# Shaping a nanobody against NblA

The target is NblA, a cyanobacterial phycobilisome degradation protein: MMTPQVSAPQLSIEQIVLEIFSTRRITRTDRRRLMSMLLAKDFLSSEEQNSINRMFESLRQGAIRVVD

The starting binder is this 119-residue nanobody: EVQLLESGGGLVQPGGSLRLSCAASGRNLNVYIMAWFRQAPGKERELVSEIDLLGSTKYADSVKGRFTISRDNSKNTLYLQMNSLKPEDTAVYYCNAKNFLEPDDDGYWGQGTLVTVSS

Computed backbone of the complex, before any changes:
């Protein structure tokens, strides 16, 4: 029994946000990737919107560091 | 990719009121910081009011207590209620949408709507 490896060309919004929270860092690549995904969608699910809102709040409060 | 169109400007006497609207087309505005800016003739563009993703608002000192920013995400529309208008409020008012993930990006701008407050 093997754990599936995530090898898809893109991650979900929730996966990227979870990774950012776990490292407490958001890179330029993360920002670019998230924005590209957001612009590609006509709407966000409630869960996706909640994740984005939490990330915005964390950036505003300084709980996540912006790194290059 | 996001198009913003302001409306609701016009000529009003001091003490009057106007409500500006900014309709967005294309994308949902739920992930943008929205703002109103204004520019009077011969002056630099200045921030009037801002509303973030969580509904938190900011106002320029010159408009506090007189102007109210709000947004209706179901209609993809930003509003500015302007009360107790003064001649110094005369300006072209612009709608702005900024992506909080790209702080160096100026965002998207509307064409502007003219507000004239005659003394």
């Amino acid at each position: 029994m093997m754990t599936p490896q995530v090898s898809a060309p893109q991650l979900s919004i929730e996966q990227i946000v979870l990774e950012i929270f776990s490292t407490r860092r958001i890179t330029r690549t993360d920002r670019r990737r998230l924005m590209s995904m957001l612009l590609a969608k006509d709407f966000l699910s409630s869960e996706e919107q909640n994740s984005i809102n939490r990330m915005f709040e964390s950036l505003r409060q300084g709980a996540i560091r912006v790194v290059d | 990719e996001v198009q913003l169109l302001e409306s609701g400007g016009g000529l009003v006497q001091p003490g009057g009121s106007l409500r500006l609207s900014c309709a967005a087309s294309g994308r949902n505005l739920n992930v943008y910081i929205m703002a109103w800016f204004r520019q009077a003739p011969g002056k630099e563009r200045e921030l009037v009011s801002e509303i973030d993703l969580l509904g938190s608002t900011k106002y320029a000192d010159s408009v506090k207590g007189r102007f109210t920013i709000s947004r209706d995400n179901s209609k993809n529309t930003l509003y500015l209620q302007m009360n107790s208008l003064k001649p110094e409020d005369t300006a072209v008012y612009y709608c702005n949408a900024k992506n909080f993930l790209e702080p160096d990006d100026d965002g998207y701008w509307g064409q502007g709507t003219l507000v004239t407050v005659s003394s």

The site is mostly helical. Target Met35, Leu38, Ile52 and Phe56 offer hydrophobic surface, bordered by arginines and a loop from Lys41 to Leu44. All three of the nanobody's binding loops, CDR1 to CDR3, make contact.

Every structure, gain, loss and tie here comes from computation, not measurement. Numbering is sequential along each chain, rather than an antibody scheme. Mutations are always in the binder, and each round builds on the running best.

## CDR1 and the target's loop

Round 1 tries Asn30Lys in CDR1, where the asparagine hydrogen-bonds to target Gln49. Predicted binding is reduced. No reliable pose emerges, though a long, charged side chain may suit this close polar contact poorly.

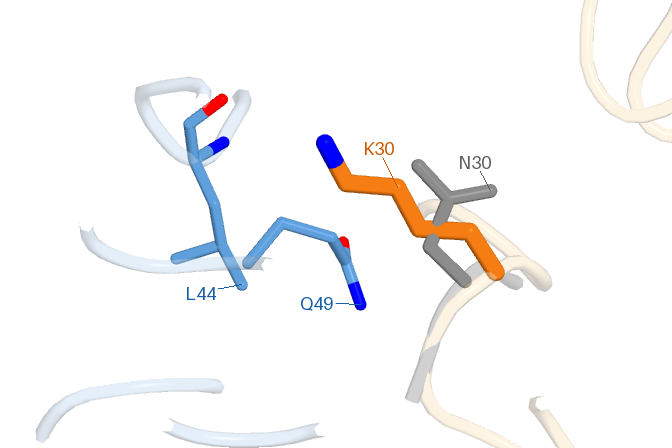
Asn30Lys, overlaid on the earlier pose near target Leu44 and Gln49, with the old side chain gray, the new one orange and target residues blue. The close-ups each come from a single predicted structure, whose polar contacts are dashed; the text counts only contacts that most of the models share.

Round 2 pairs Ile33Val in CDR1 with Phe100Met in CDR3. Both original residues touch target Phe56, and the phenylalanine also covers target Ile52, Met55 and Leu59. Computed binding goes down. The pose is uncertain, but either change could thin the hydrophobic packing.

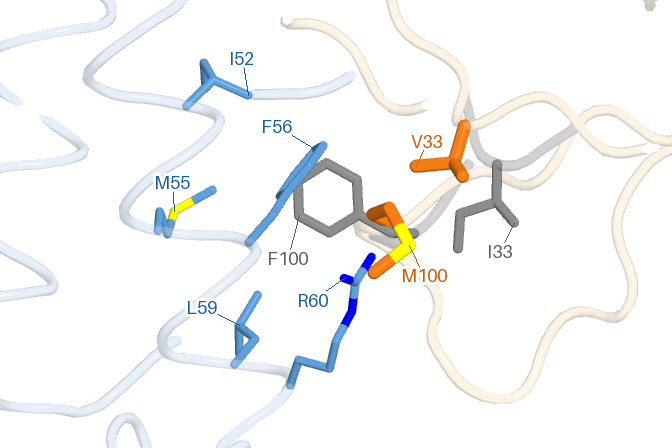
Ile33Val and Phe100Met with target Ile52, Met55, Phe56 and Leu59.

Round 3 combines Asn28Val and Asn30Ser, replacing CDR1 asparagines that graze target Asp42 and bond to target Gln49, respectively. Predicted binding is improved, making this the running best. Val28 packs against target Phe43, while Ser30 keeps the hydrogen bond. Binder Tyr32 also reaches target Leu39, and binder Glu102 forms a salt bridge with target Arg31. The new hydrophobic contact plausibly helps, though neither mutation is tested alone.

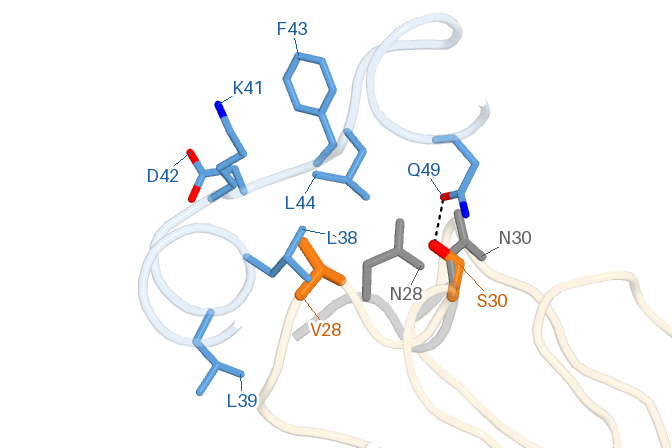
Asn28Val and Asn30Ser with target Asp42, Phe43 and Gln49.

In round 4, Val28Lys replaces the valine lying against target Phe43. The change is computed to be unfavorable. Lysine hydrogen-bonds to the backbone of target Leu38 and Lys41 and packs along the loop, while binder Tyr32 loses target Leu39. The cost of partly burying a charge may outweigh the added bonds.

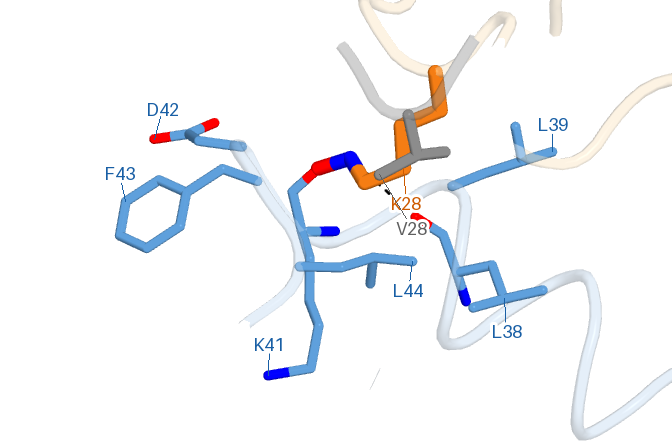
Val28Lys with target Leu38, Lys41, Phe43 and Leu44.

## CDR3 and the surface around Met35

Round 5 brings Phe100Tyr and Glu102Leu, altering the ring on the target's Ile52–Leu59 patch and the salt bridge to target Arg31. The pair is predicted to impair binding. Tyr100 hydrogen-bonds to target Arg60 but leaves Ile52 and Met55, and Leu102 makes only glancing contact. The pose shifts, adding polar contacts elsewhere but breaking binder Ser30's bond to target Gln49. The gains apparently do not repay the losses.

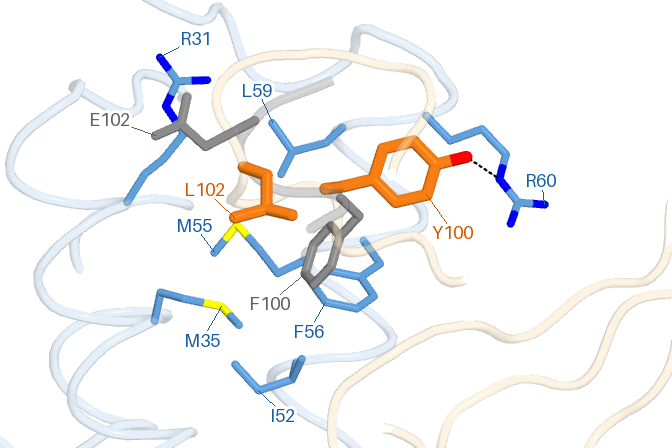
Phe100Tyr and Glu102Leu with target Arg31, Ile52, Met55 and Arg60.

Round 6 tests Asn99Ser, at a CDR3 residue resting on target Met35. Computed binding goes up, and the running best takes on the serine. It still touches Met35, and binder Arg27 regains a backbone bond to target Leu39. However, binder Tyr32 loses its packing and Glu102 its salt bridge, so the contacts offer no clear explanation.

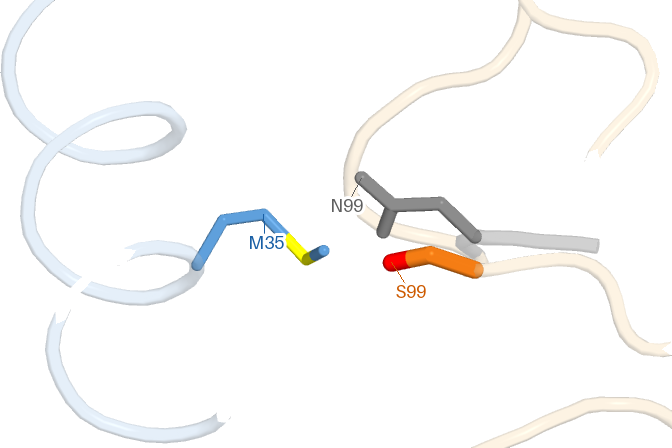
Asn99Ser beside target Met35.

Round 7 introduces Val31Phe and Glu102Trp. At this point the CDR1 valine touches target Leu38 and Ile52, and the glutamate touches target Met35. The combination is computed to be favorable and becomes the running best. Phe31 spans target Met35 and Leu38, Trp102 lies against target Arg28, Arg31 and Arg32, and binder Tyr32 returns to Met35. Aromatic rings pack well against both methionine and arginine, so either mutation could contribute.

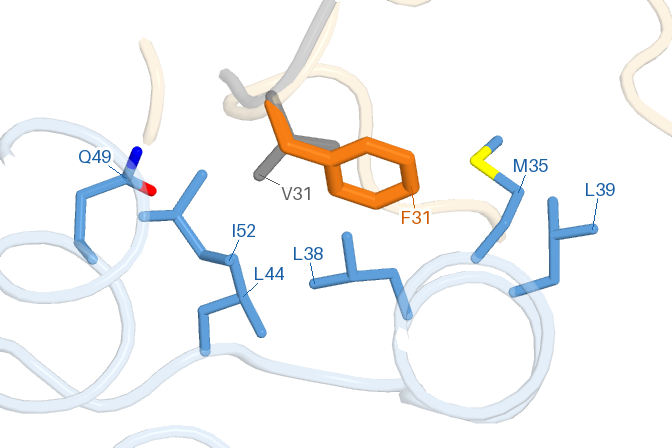
Val31Phe with target Met35, Leu38 and Ile52.

## The hydrophobic contacts at Leu38 and Phe56

Round 8 makes Leu53Tyr in CDR2, where leucine sits against target Phe56. Predicted binding is sharply reduced. The model finds no convincing pose, perhaps because this crowded spot cannot take a large ring.

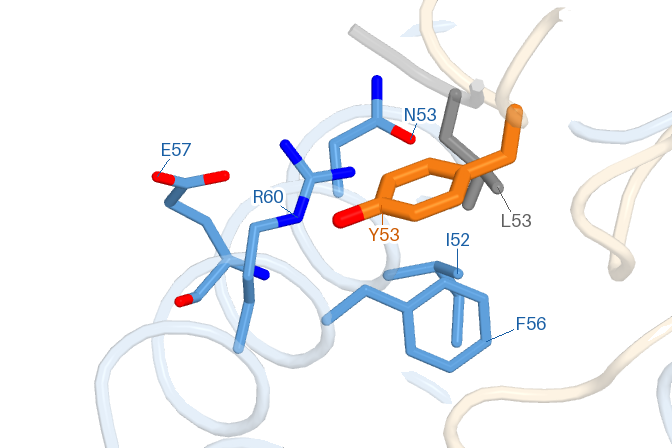
Leu53Tyr with target Asn53, Phe56 and Glu57.

Round 9 joins Arg27Tyr to Phe31Leu in CDR1. The arginine bonds to the backbone of target Leu39, and the phenylalanine covers target Met35 and Leu38. Computed binding falls steeply. Tyr27 packs against Leu39, and Leu31 touches target Leu38 and Leu44 but misses Met35. Binder Tyr32 and Ser99 also lose Met35, and Val28 loses target Phe43, suggesting a widely loosened fit.

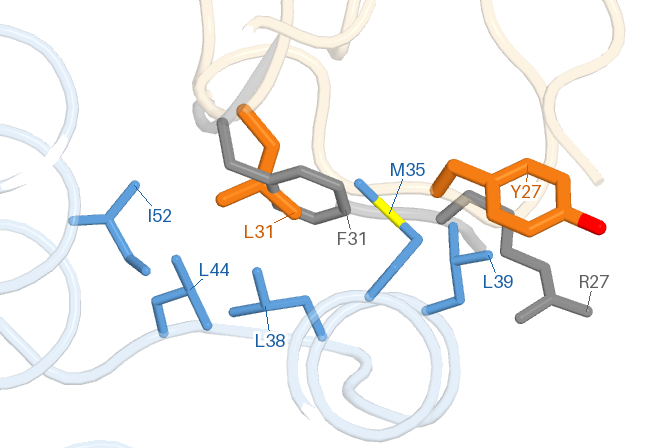
Arg27Tyr and Phe31Leu with target Met35, Leu38, Leu39 and Leu44.

Round 10 tries Phe31Asn with Leu101Trp. Both original residues touch target Met35, and the CDR3 leucine also meets target Leu34 and bonds through its backbone to target Arg31. Together they are predicted to impair binding severely. With no dependable pose, lost hydrophobic surface at binder position 31 and crowding at 101 are only possibilities.

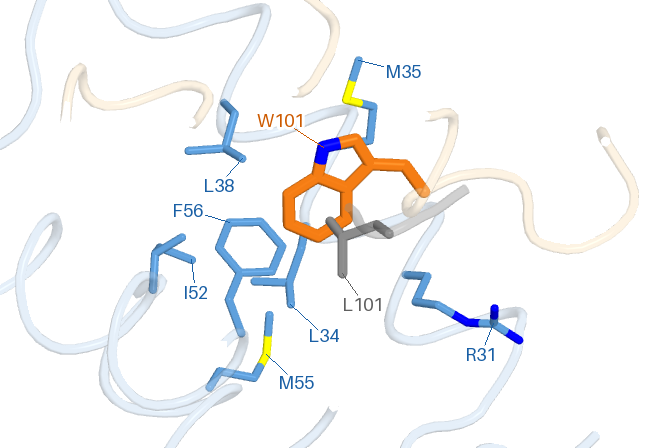
Leu101Trp with target Arg31, Leu34 and Met35.

Round 11 changes only the ring on target Met35 and Leu38, with Phe31Ile. Predicted binding is reduced. Isoleucine keeps Leu38 but misses Met35, which suggests that this position needs phenylalanine's reach as well as its hydrophobicity.

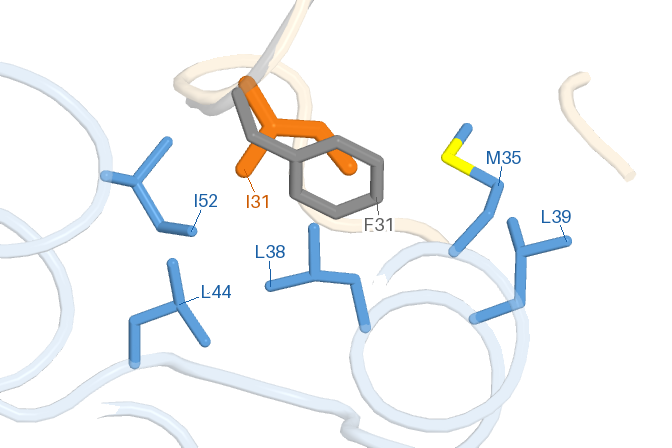
Phe31Ile with target Met35 and Leu38.

Round 12 replaces the same ring with Phe31Leu and adds Leu53Pro, beside target Phe56. The result is computed to be strongly unfavorable. Pro53 still touches Phe56, but Leu31 again trades target Met35 for Leu44. Binder Val28 loses target Asp42 and Phe43, and Ser30 loses its backbone bond to target Gln49. A less snug CDR1 may be responsible, though proline could also strain CDR2.

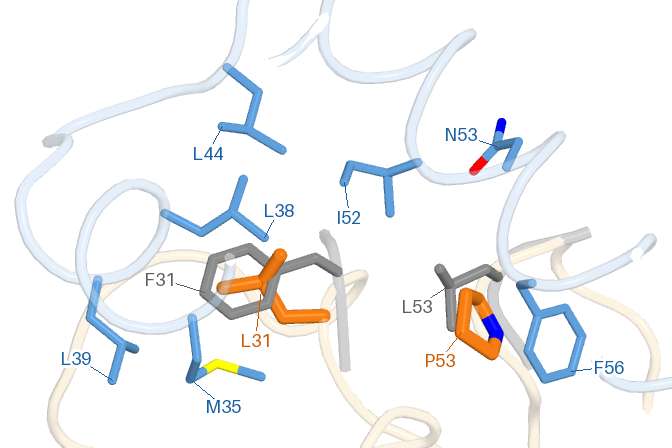
Phe31Leu and Leu53Pro with target Met35, Leu38, Leu44 and Phe56.

Round 13 combines Ile33Leu and Leu54Ser. Both original residues touch target Phe56, and the CDR2 leucine also contacts target Asn53 and Glu57. Computed binding drops a long way. The binder cannot be placed reliably, but reshaping one hydrophobic side chain and removing another could undo the packing around Phe56.

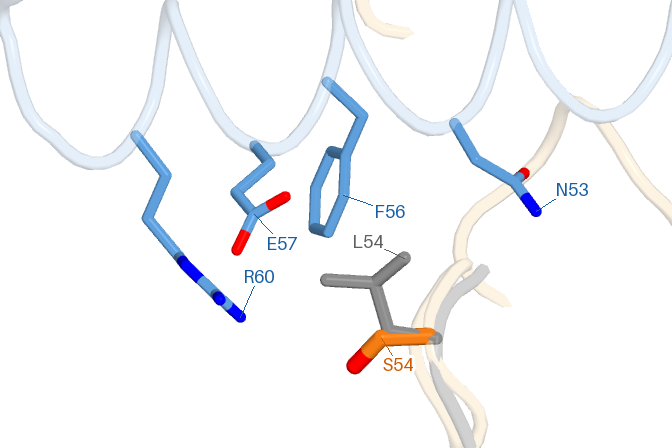
Leu54Ser, overlaid on the earlier pose, with target Asn53, Phe56 and Glu57.

Round 14 makes Ser30Thr and Leu53Trp, changing partners of target Gln49 and Phe56, respectively. Predicted binding is greatly reduced, and the pose is unresolved. As with tyrosine, a big ring may not fit at binder position 53, although the threonine cannot be cleared of blame.

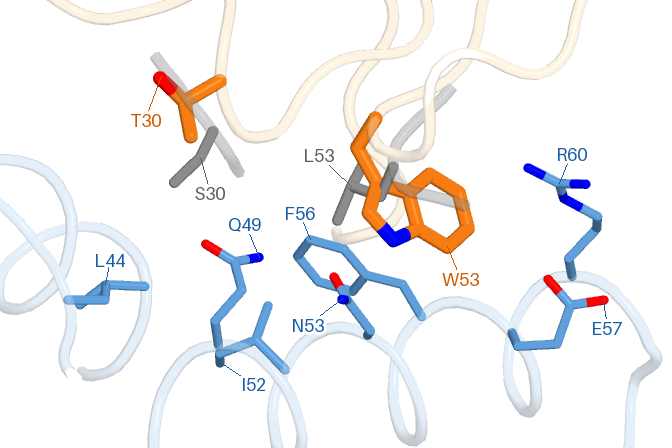
Ser30Thr and Leu53Trp with target Gln49 and Phe56.

## The rim and the aromatic contacts

Round 15 tests Arg27Ser, at the residue bonded to the backbone of target Leu39. Predicted binding is essentially unchanged, and the running best keeps arginine. Serine only brushes Leu39, while target Leu44 swaps contact with binder Val28 for Phe31. The hydrogen bond appears dispensable.

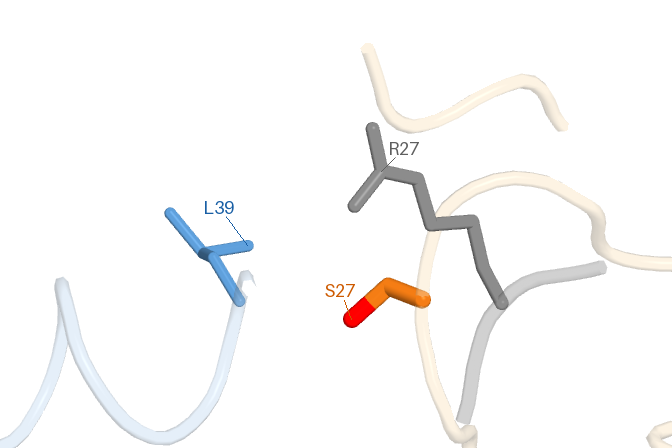
Arg27Ser beside target Leu39.

Round 16 tries Asp105Glu, at a CDR3 residue with no lasting target contact. Computed binding stays about level, so aspartate remains. Glutamate makes no steady contact either, and keeping the same charge away from the interface probably changes little.

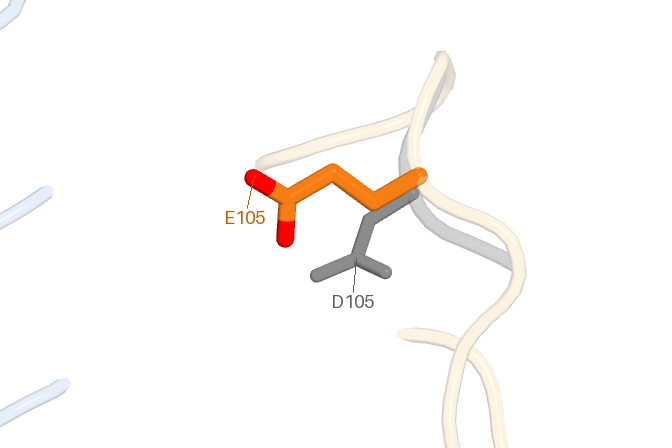
Asp105Glu, with no target residue close enough to be drawn.

Round 17 pairs Phe31Val with Phe100Tyr, replacing the rings on target Met35 and Leu38 and on the Ile52–Leu59 patch. This is predicted to impair binding heavily. Val31 touches target Leu38 and Ile52 but not Met35, and Tyr100 holds only target Phe56 and Arg60. Binder Ile33 and Asp52 lose Phe56, although Leu101 gains it. Both hydrophobic patches seem less well covered.

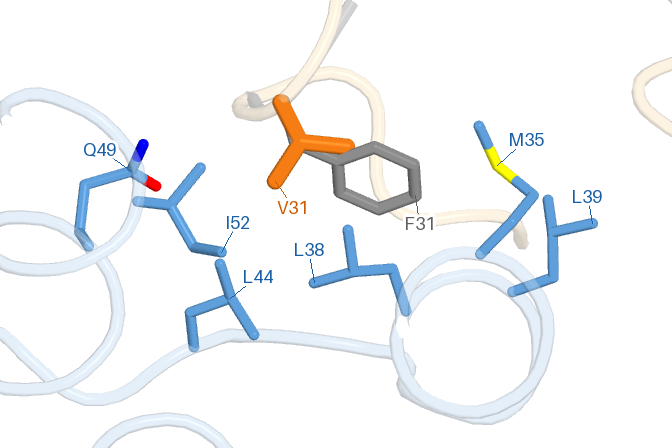
Phe31Val with target Met35, Leu38 and Ile52.

Round 18 applies Ser30Lys and Phe100Trp to the partners of target Gln49 and the Ile52–Leu59 patch. Computed binding goes down markedly. Trp100 keeps the same partners, and Lys30 still bonds to Gln49, though no longer through its backbone. Binder Arg27 loses its hydrogen bond, and Val28 loses target Asp42 and Phe43. Either larger side chain might be nudging CDR1 off the target's loop.

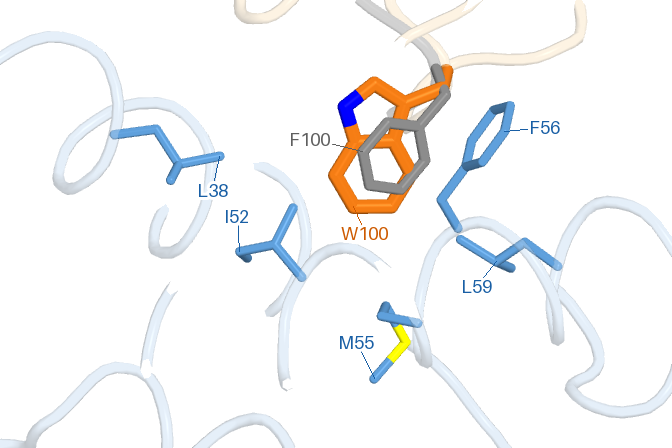
Phe100Trp with target Ile52, Met55, Phe56 and Leu59.

## What the NblA site favors

The overall best comes from round 7 and carries Asn28Val, Asn30Ser, Val31Phe, Asn99Ser and Glu102Trp. Its interface is confidently modelled, and its predicted binding is far better than the starting design's.

Its sequence is: EVQLLESGGGLVQPGGSLRLSCAASGRVLSFYIMAWFRQAPGKERELVSEIDLLGSTKYADSVKGRFTISRDNSKNTLYLQMNSLKPEDTAVYYCNAKSFLWPDDDGYWGQGTLVTVSS

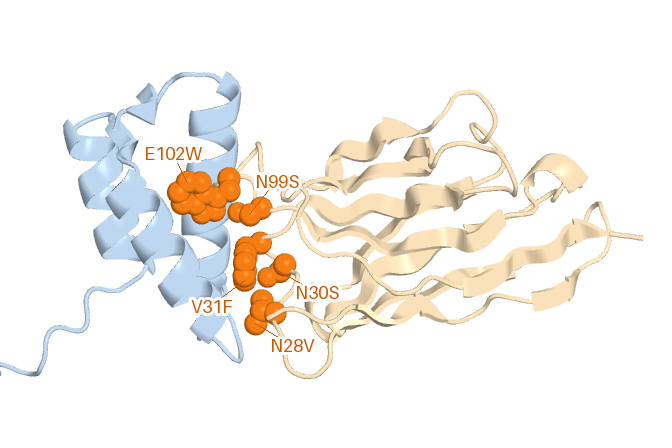
The final complex, with the target pale blue, the binder pale orange and side chains that differ from the start shown as orange spheres.

The predictions favor close cover of two hydrophobic patches. Around target Met35 and Leu38, they prefer binder Phe31, supported by Tyr32, a small Ser99 and Leu101. Around target Phe56, they favor keeping binder Phe100 and the aliphatic Ile33, Leu53 and Leu54, with binder Asp52 paired to target Arg60. Several of these were changed only in pairs, so their individual importance is uncertain.

At the edges, the favored design puts a compact, nonpolar Val28 against the target's loop, a small, polar Ser30 at target Gln49 and an aromatic Trp102 against the target's arginines. Binder positions 27 and 105 tolerate serine and glutamate, respectively.

The predictions argue against lysine at binder positions 28 and 30, smaller side chains at 31 and large rings at 53, and no design that replaces Phe100 comes out ahead. Above all, they favor preserving the packing on target Met35 and Phe56 over collecting extra hydrogen bonds.